# Antibody mutations against phosphoribosyl-ATP pyrophosphohydrolase

The target is bacterial phosphoribosyl-ATP pyrophosphohydrolase: MTSDEFAKNFYLEKLAFLKSCFQAQPEQPSAVNVRIKEMALTAHQTEKLKEVIDILLDDVFYTILLGLDGESPIGNTQQVYKIYDQDDNLISNCGELEASAYEYFHEGKYEKESH

The starting antibody Fv, numbered sequentially along each chain, is: VH: EVQLVESGGGLIQPGGSLRLSCAASGLDVDFNGMSWVRQAPGKGLEWVSVIIYGILIAYADSVKGRFTISRDNSKNTLYLQMNSLRAEDTAVYYCARTKLGALSWGQGTLVTVSS VL: DIQMTQSPSSLSASVGDRVTITCQASQDIDDELNWYQQKPGKAPKLLIYDATSLQTGVPSRFSGSGSGTDFTFTISSLQPEDIATYYCQQGYDTPYTFGQGTRLEIK

Structure prediction before any mutation:
């Protein structure tokens, strides 16, 4: 698994979380989905909330990937992590994970490649 | 890049039913607010319905109980099921992407309800 | 429901004129007011969103101002291609209501 594939999987997971927040009838509703429905928001407020959650998820996923790349701390600890897939391929080559994360979370790589 | 193409309009008798389709490209109908808006010949614009993610569906009072907005994410298509049609439902029906209440329009499909 | 009152209902002006259209909401809608241009036989086109924001690709002669209940749409120098009907629309709350439209003609 390459750094690009790993970052892409984190982006796909972010999209899945965003979808789960706003699903109409999930089999297993998340606590967030339940809380949103309880608010009985207007159409405009619902769109604003989706924007807020979208931005929050981008920030959280990007910041975590920077931490795993060693470019920022996770909590109080900053270090280099060696991350391997199940076939012993190194995913976290120096700076590659940050570069890949930036492409998906700030440059729209997933959306560009999907069209 | 974004395109909305309406279809399914035609001539129908009062009391009949018709389903309009809006095929979308360049956006996901699941991740955007989507509306139907109509315009009677020579008249102004009237908002009909909106679907906001899986959280909110709203209708104009003039169509409540008769019209149903829905979508099929696998086909990236928005629908308007129109039942118990009346002469006053005669209009060009537009599909629109709704973003914070602002509308980006398709080209429209004509529905004529006449004996 | 939020009522939108648009004025005037029709307007005739010469090329190069400054054109002003007003829209009044029955309640405070902050800046959630949109302006559309509709040419004969065509779908409406978004020109201005959130009262003042110019949509991408729209000429800079178009502008909007106002907040709360009173809004103004302006064409600074009318061009022949600006013959259309113009609508205001509130995006504050459903039902999303429109003004009755202003038919603009060139003298």
């Amino acid at each position: 698994m390459t750094s690009d594939e790993f970052a892409k999987n984190f982006y796909l997971e972010k999209l899945a979380f965003l979808k789960s927040c706003f699903q109409a009838q999930p089999e297993q509703p998340s606590a967030v989905n339940v809380r949103i429905k309880e608010m009985a928001l207007t159409a405009h407020q619902t769109e604003k909330l989706k924007e807020v959650i979208d931005i929050l998820l981008d920030d959280v996923f990007y910041t975590i990937l920077l931490g795993l790349d060693g470019e920022s701390p996770i909590g109080n600890t900053q270090q280099v992590y060696k991350i391997y897939d199940q076939d012993d391929n190194l995913i976290s080559n120096c700076g590659e994970l940050e570069a890949s994360a930036y492409e998906y979370f700030h440059e729209g790589k997933y959306e560009k490649e999907s069209h | 890049e974004v395109q909305l193409v309406e279809s399914g309009g035609g001539l129908i008798q009062p009391g009949g039913s018709l389903r309009l389709s809006c095929a979308a490209s360049g956006l996901d109908v699941d991740f955007n607010g989507m509306s139907w808006v109509r315009q009677a010949p020579g008249k102004g614009l009237e908002w009909v319905s909106v679907i906001i993610y899986g959280i909110l569906i709203a209708y104009a009072d003039s169509v409540k109980g008769r019209f149903t907005i829905s979508r099929d994410n696998s086909k990236n298509t928005l629908y308007l099921q129109m039942n118990s049609l009346r002469a006053e439902d005669t209009a060009v029906y537009y599909c629109a992407r709704t973003k914070l209440g602002a509308l980006s329009w398709g080209q429209g499909t004509l529905v004529t309800v006449s004996s | 429901d939020i009522q939108m009152t648009q004025s005037p209902s029709s307007l005739s002006a010469s090329v190069g004129d400054r054109v002003t259209i007003t829209c009044q909401a029955s309640q405070d809608i902050d800046d959630e007011l949109n302006w559309y241009q509709q040419k004969p036989g065509k779908a409406p086109k978004l020109l201005i969103y959130d009262a003042t924001s110019l949509q991408t690709g729209v000429p800079s002669r178009f502008s909007g101002s106002g907040s709360g209940t009173d809004f103004t749409f302006t064409i600074s120098s009318l061009q022949p291609e600006d013959i259309a009907t113009y609508y205001c629309q509130q995006g504050y709350d459903t039902p999303y209501t429109f003004g009755q439209g202003t038919r603009l003609e060139i003298k």

All structures and binding outcomes here come from computational prediction, and none is measured in the laboratory.

## VH G to L at position 54 and L to R at 100; VL T to L at 94

How does this candidate compare with the starting design, our first reference?

It ranks far worse, with no reliable placement on the target. In the reference, VH G54 makes a backbone hydrogen bond with target F22, while VH L100 rests against target H44, E47 and K48. Bulk at the glycine or charge at the leucine could disturb either contact. VL T94 only grazes target A43.

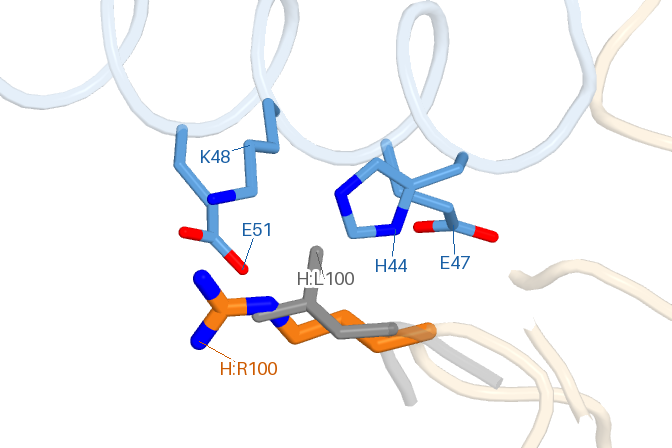
VH L to R at position 100 is shown near target H44, E47, K48 and E51, with the old side chain gray, the new orange and the target blue. Only one of the repeated predictions is pictured each time, with dashes for its possible hydrogen bonds; some don't hold up in repeat predictions, and the text doesn't count them.

## VH L to N at position 56; VL Y to W at 96

What do an amide and a larger ring do?

Predicted binding is greatly reduced, and the model cannot settle on a complex. VH L56, in CDR-H2, lies against target T42 and A43, small side chains that polar asparagine may cover poorly. Tryptophan could also crowd the spot where VL Y96 skims target A43 and H44.

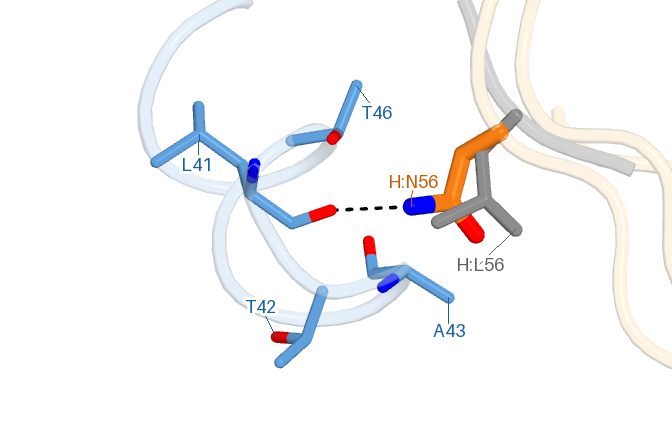
VH L to N at position 56 appears beside target T42, A43 and T46.

## VH T to I at position 98 and L to G at 100; VL Y to I at 96

How does reshaping both CDR3 loops fare?

The candidate ranks far below the reference and has no dependable pose. Glycine removes the VH side chain that meets target H44, E47 and K48, a plausible cost. The other mutations alter residues with only marginal contacts but may contribute.

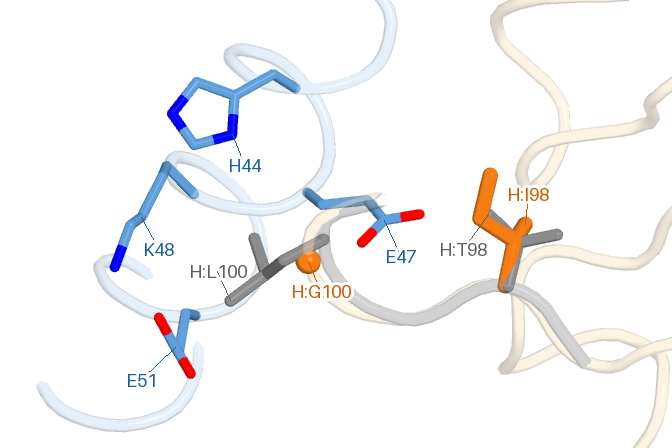
VH L to G at position 100 and T to I at 98 are drawn with target H44, E47 and K48.

## VH F to T at position 31; VL E to K at 32

What follows from removing a ring and reversing a charge?

Predicted binding is improved, and this candidate becomes the reference. VH T31, in CDR-H1, keeps the backbone hydrogen bond to target K50 but gives up packing on target K19. VL K32, in CDR-L1, still touches target H44 without glutamate's hydrogen bond. VH D30 gains contact with target Q23, while VH I52 leaves target E47. These mostly subtractive changes do not explain the gain.

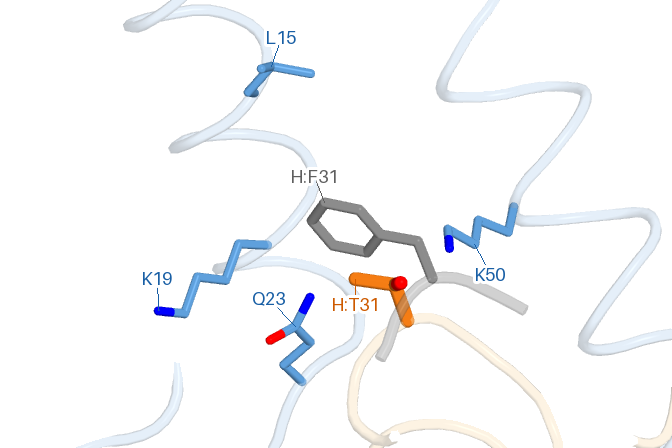
VH F to T at position 31 is shown with target K19, Q23 and K50.

## VH D to Y at position 30 and L to D at 56; VL T to I at 94

What happens when an aspartate leaves one loop and appears in another?

The mutations are predicted to destabilize the complex severely, leaving its geometry uncertain. A carboxylate is costly to shield from water, and target T42 and A43 offer VH D56 no opposite charge. Replacing VH D30, which touches target Q23, may matter too.

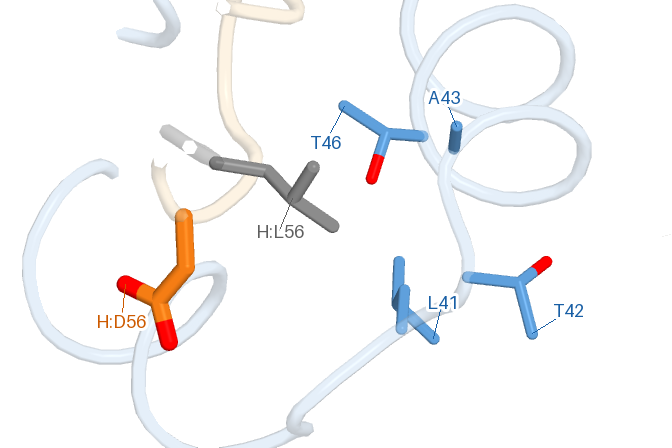
VH L to D at position 56, laid onto the earlier pose, appears near target T42 and A43.

## VH G to Q at position 54; VL Y to F at 96

How does the design respond to adding a side chain and deleting a hydroxyl?

It ranks much worse, without a credible pose. VL Y96 hardly reaches the target, so suspicion falls on VH position 54. Glycine permits backbone angles that glutamine and leucine resist, and the hydrogen bond with target F22 may depend on them.

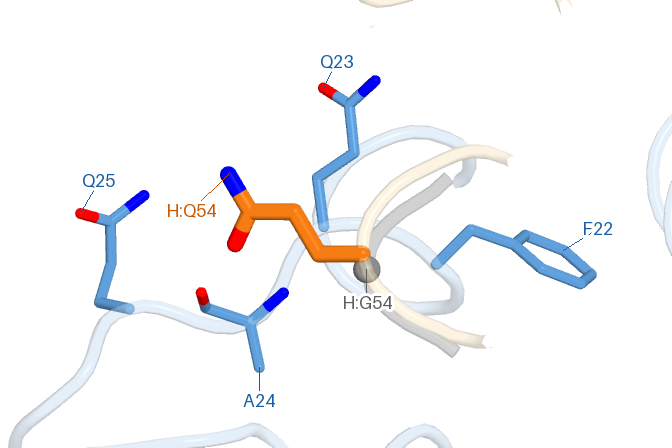
VH G to Q at position 54 is drawn beside target F22, Q23 and A24.

## VH L to F at position 100; VL K to N at 32

What do an aromatic ring and a neutral amide bring?

They are predicted to strengthen binding, giving a new reference. VH F100 retains leucine's packing on target H44, E47 and K48 and its backbone hydrogen bond to target E47. VL N32 replaces lysine's packing on target H44 with a hydrogen bond. An amide suits histidine because it can donate or accept, though neither mutation is tested alone.

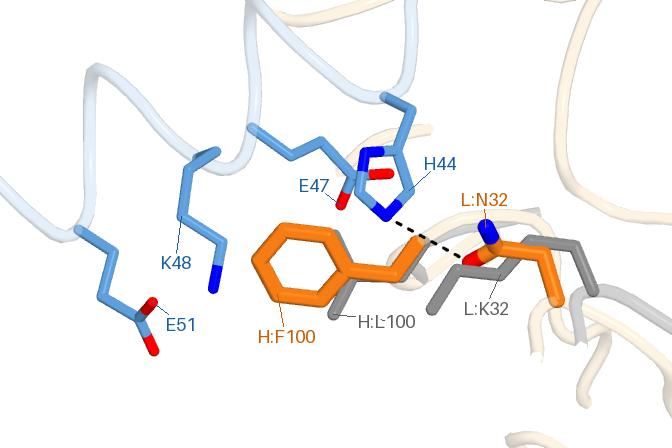
VH L to F at position 100 and VL K to N at 32 are shown with target H44, E47 and K48.

## VH Y to R at position 53 and L to F at 56

What comes of moving the aromatic ring within CDR-H2?

Predicted binding is sharply reduced, and no convincing complex emerges. VH Y53 spans target F22, T46, E47 and K50. Arginine probably matches that broad surface poorly and could repel the lysine. The effect of VH F56 cannot be separated out.

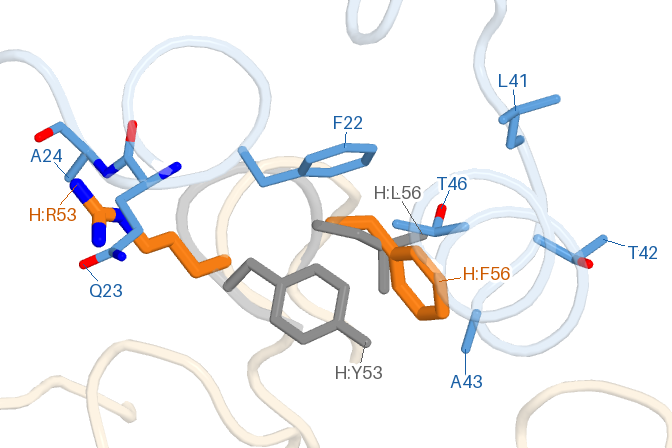
VH Y to R at position 53 and L to F at 56, laid onto the earlier pose, appear with target F22, T42, A43 and T46.

## VH T to Y at position 31 and L to S at 56

How does enlarging one residue and shrinking another turn out?

This candidate ranks far worse. VH Y31 reaches target L15 but loses the backbone bond to target K50. VH S56 holds no lasting contact, VH G54 loses its bond with target F22, and VH I55 leaves target I36 and K37. CDR-H2 seems to loosen as a whole.

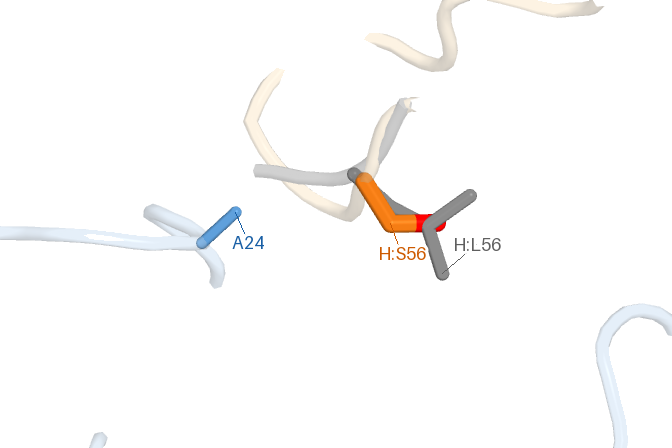
VH L to S at position 56 is shown near target A24, with the old binder laid onto the new pose.

## VH I to G at position 55 and F to R at 100

What if one hydrophobic side chain vanishes and another becomes charged?

The pair is predicted to weaken binding greatly. VH G55 merely brushes target A24, whereas isoleucine contacts target F22, I36, K37 and T46. VH R100 forms a salt bridge with target E51 but leaves target H44. The binder shifts, carrying VH Y53 from target T46 and E47 toward L18 and K19. The salt bridge apparently cannot offset the losses.

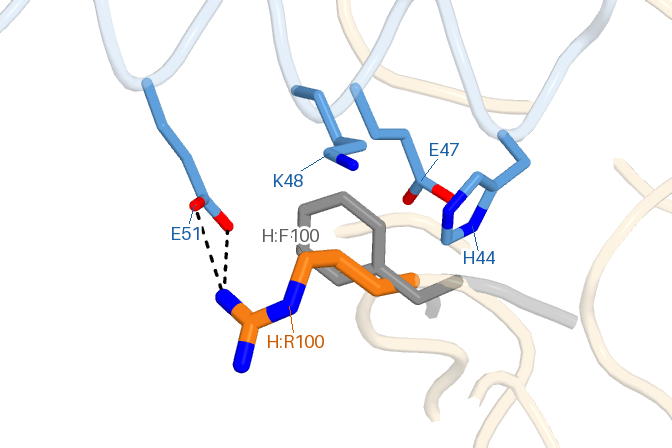
VH F to R at position 100 is drawn with target H44, E47, K48 and E51.

## VH T to V at position 98 and F to R at 100

How does arginine fare with a conservative neighboring mutation?

Predicted binding is reduced. VH V98, like threonine, scarcely touches target E47. VH R100 keeps its backbone bond to that glutamate but loses the ring's packing, the likelier cause. New contacts from VH G101 to target E47 and VL D93 to target T42 do not make up the difference.

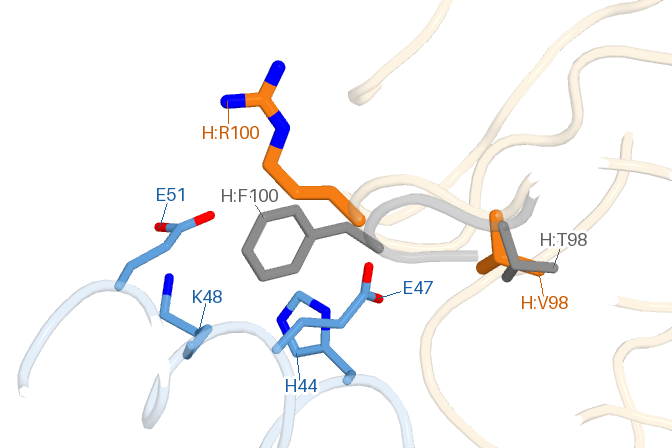
VH F to R at position 100 and T to V at 98 appear with target H44, E47 and K48.

## VH D to R at position 30, I to Y at 52 and F to R at 100

What do added positive charge and bulk achieve?

The candidate falls far below the reference, with no trustworthy pose. Tyrosine may overfill the space where VH I52 meets target A43 and T46, and arginine again displaces the hydrophobic VH residue at position 100. VH D30 has little contact to lose.

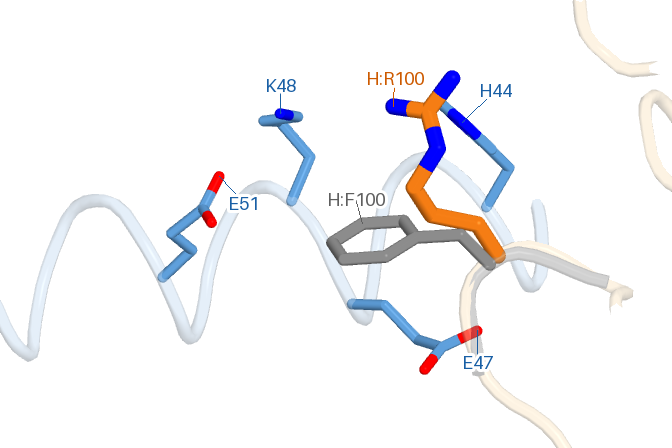
VH F to R at position 100, laid onto the earlier pose, is shown with target H44, E47 and K48.

## VH D to T at position 30 and I to W at 55

What is the effect of dropping a charge and adding an indole?

The result ranks worse. VH T30 makes no steady contact. VH W55 keeps target F22 and T46 but exchanges target I36 and K37 for K50. As the binder shifts, VH I52 leaves target A43 and T46, and VH T31 loses its backbone bond. These losses seem to outweigh gains such as a hydrogen bond from VH D28 to target H115.

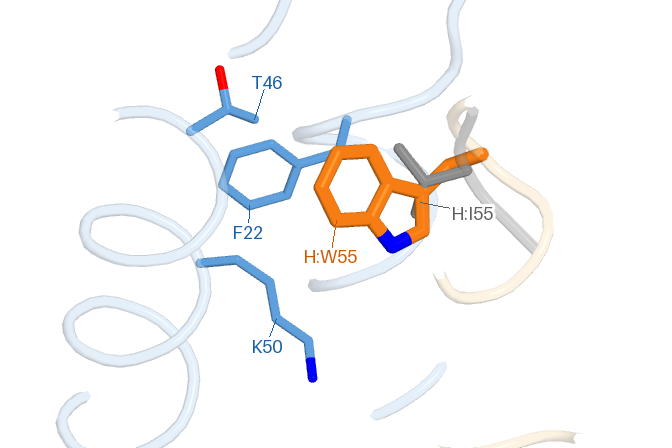
VH I to W at position 55 appears with target F22, T46 and K50, with the old binder laid onto the new pose.

## VH I to R at position 52, I to D at 55 and F to L at 100

How do two charges in CDR-H2 combine with a return to leucine?

They are predicted to stabilize the complex, and all three pass into the reference. VH R52 keeps contact with target A43 and adds a hydrogen bond to its backbone. VH D55 only skims target Q23 and A24, while VH L100 preserves phenylalanine's contacts.

The binder shifts, so VH Y53 trades target T46 and E47 for L18 and K19, hydrogen bonding to the lysine's backbone. A similar move accompanies the low-ranking VH G55 and R100 pair, so it is insufficient alone. The new arginine bond and retained CDR-H3 packing may make the difference.

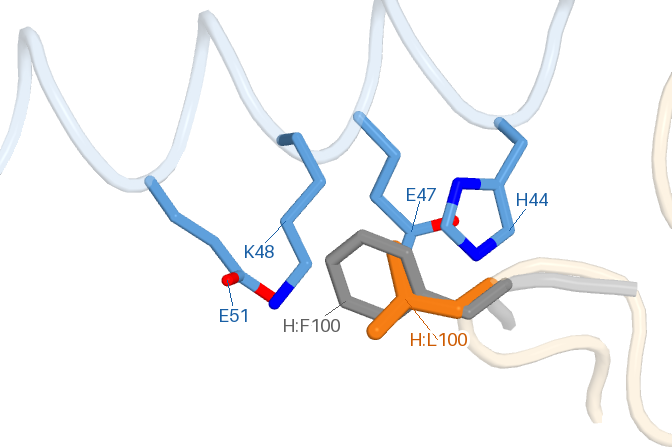
VH F to L at position 100 is drawn with target H44, E47 and K48.

## VH L to D at position 56 and G to A at 101

What do a carboxylate and a methyl group do in this arrangement?

Predicted binding drops steeply, and the pose becomes unreliable. VH L56 now rests on target A24, another nonpolar partner ill suited to aspartate. Alanine could also strain CDR-H3 where VH G101 passes target E47.

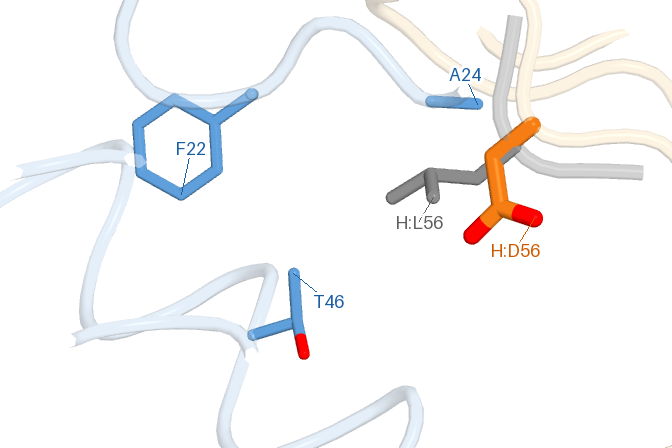
VH L to D at position 56 is shown near target F22, A24 and T46.

## VH Y to D at position 53 and K to R at 99; VL Y to F at 92

How does replacing two tyrosines and a lysine fare?

The candidate ranks far worse. VH D53 and R99 form salt bridges with target K50 and E51, respectively, but aspartate abandons tyrosine's contacts with target L18, K19 and F22. VL F92 preserves its contacts with target T42 and H44. The missing VH ring is the likeliest cause, since exposed salt bridges often contribute little.

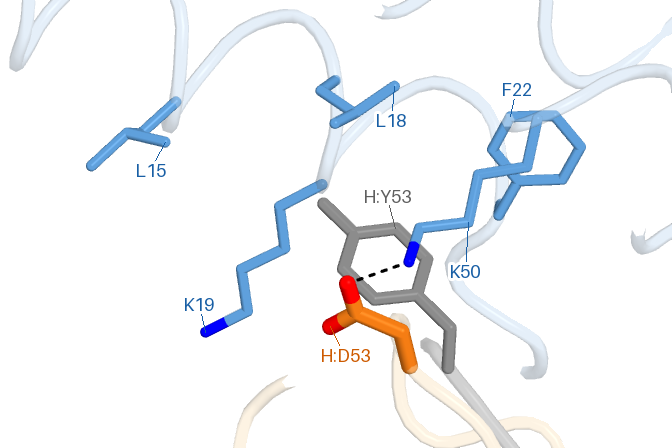
VH Y to D at position 53 appears with target L18, K19, F22 and K50.

## VH L to F at position 56; VL N to S at 32 and Y to Q at 92

What follows from a larger VH residue and two smaller VL residues?

Predicted binding is essentially unchanged, so the reference stays. VH F56 extends its contact from target A24 to F22 and Q23. VL S32 keeps the hydrogen bond to target H44. VL Q92 retains the backbone bonds with target T42 and H44 and adds another bond to the threonine. The extra contacts bring no evident net benefit.

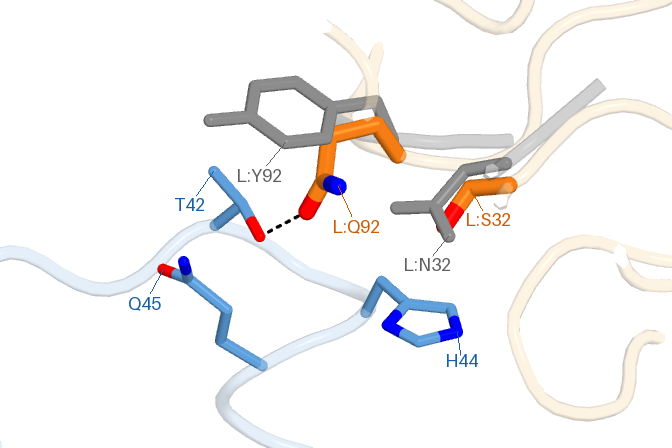
VL Y to Q at position 92 and N to S at 32 are drawn with target T42, H44 and Q45.

## What the predictions favor

The best design carries VH T31, R52 and D55 with VL N32, has leucine restored at VH position 100, and ranks far above the start with a confidently predicted interface.

Its sequence is: VH: EVQLVESGGGLIQPGGSLRLSCAASGLDVDTNGMSWVRQAPGKGLEWVSVIRYGDLIAYADSVKGRFTISRDNSKNTLYLQMNSLRAEDTAVYYCARTKLGALSWGQGTLVTVSS VL: DIQMTQSPSSLSASVGDRVTITCQASQDIDDNLNWYQQKPGKAPKLLIYDATSLQTGVPSRFSGSGSGTDFTFTISSLQPEDIATYYCQQGYDTPYTFGQGTRLEIK

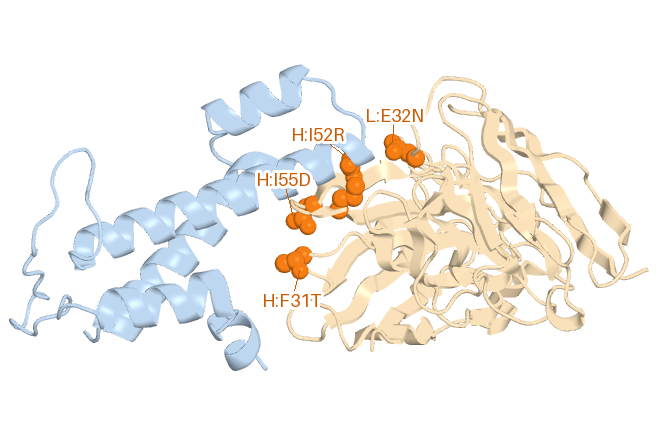
The whole final complex shows the target in pale blue, the binder in pale orange and side chains that differ from the start as orange spheres.

Because mutations always arrive in groups, each preference is an inference. The predictions favor two packing anchors on the target's helices: tyrosine at VH position 53 against target L18, K19, F22 and K50, and leucine or phenylalanine at VH position 100 against target H44, E47 and K48. In the final pose, they also favor glycine at VH position 54 and a hydrophobic side chain at 56, both meeting target A24.

Hydrogen bonds secure target T42, A43 and H44. VH R52 and VL D93 engage the alanine's backbone, and a small polar residue at VL position 32, asparagine or serine, suits the histidine. VL position 92 bonds through its backbone and appears to tolerate different side chains.

The predictions discourage bulk at VH position 54, small polar or acidic residues at 56, and glycine or arginine at 100. Above all, they argue against trading either anchor's packing for a salt bridge.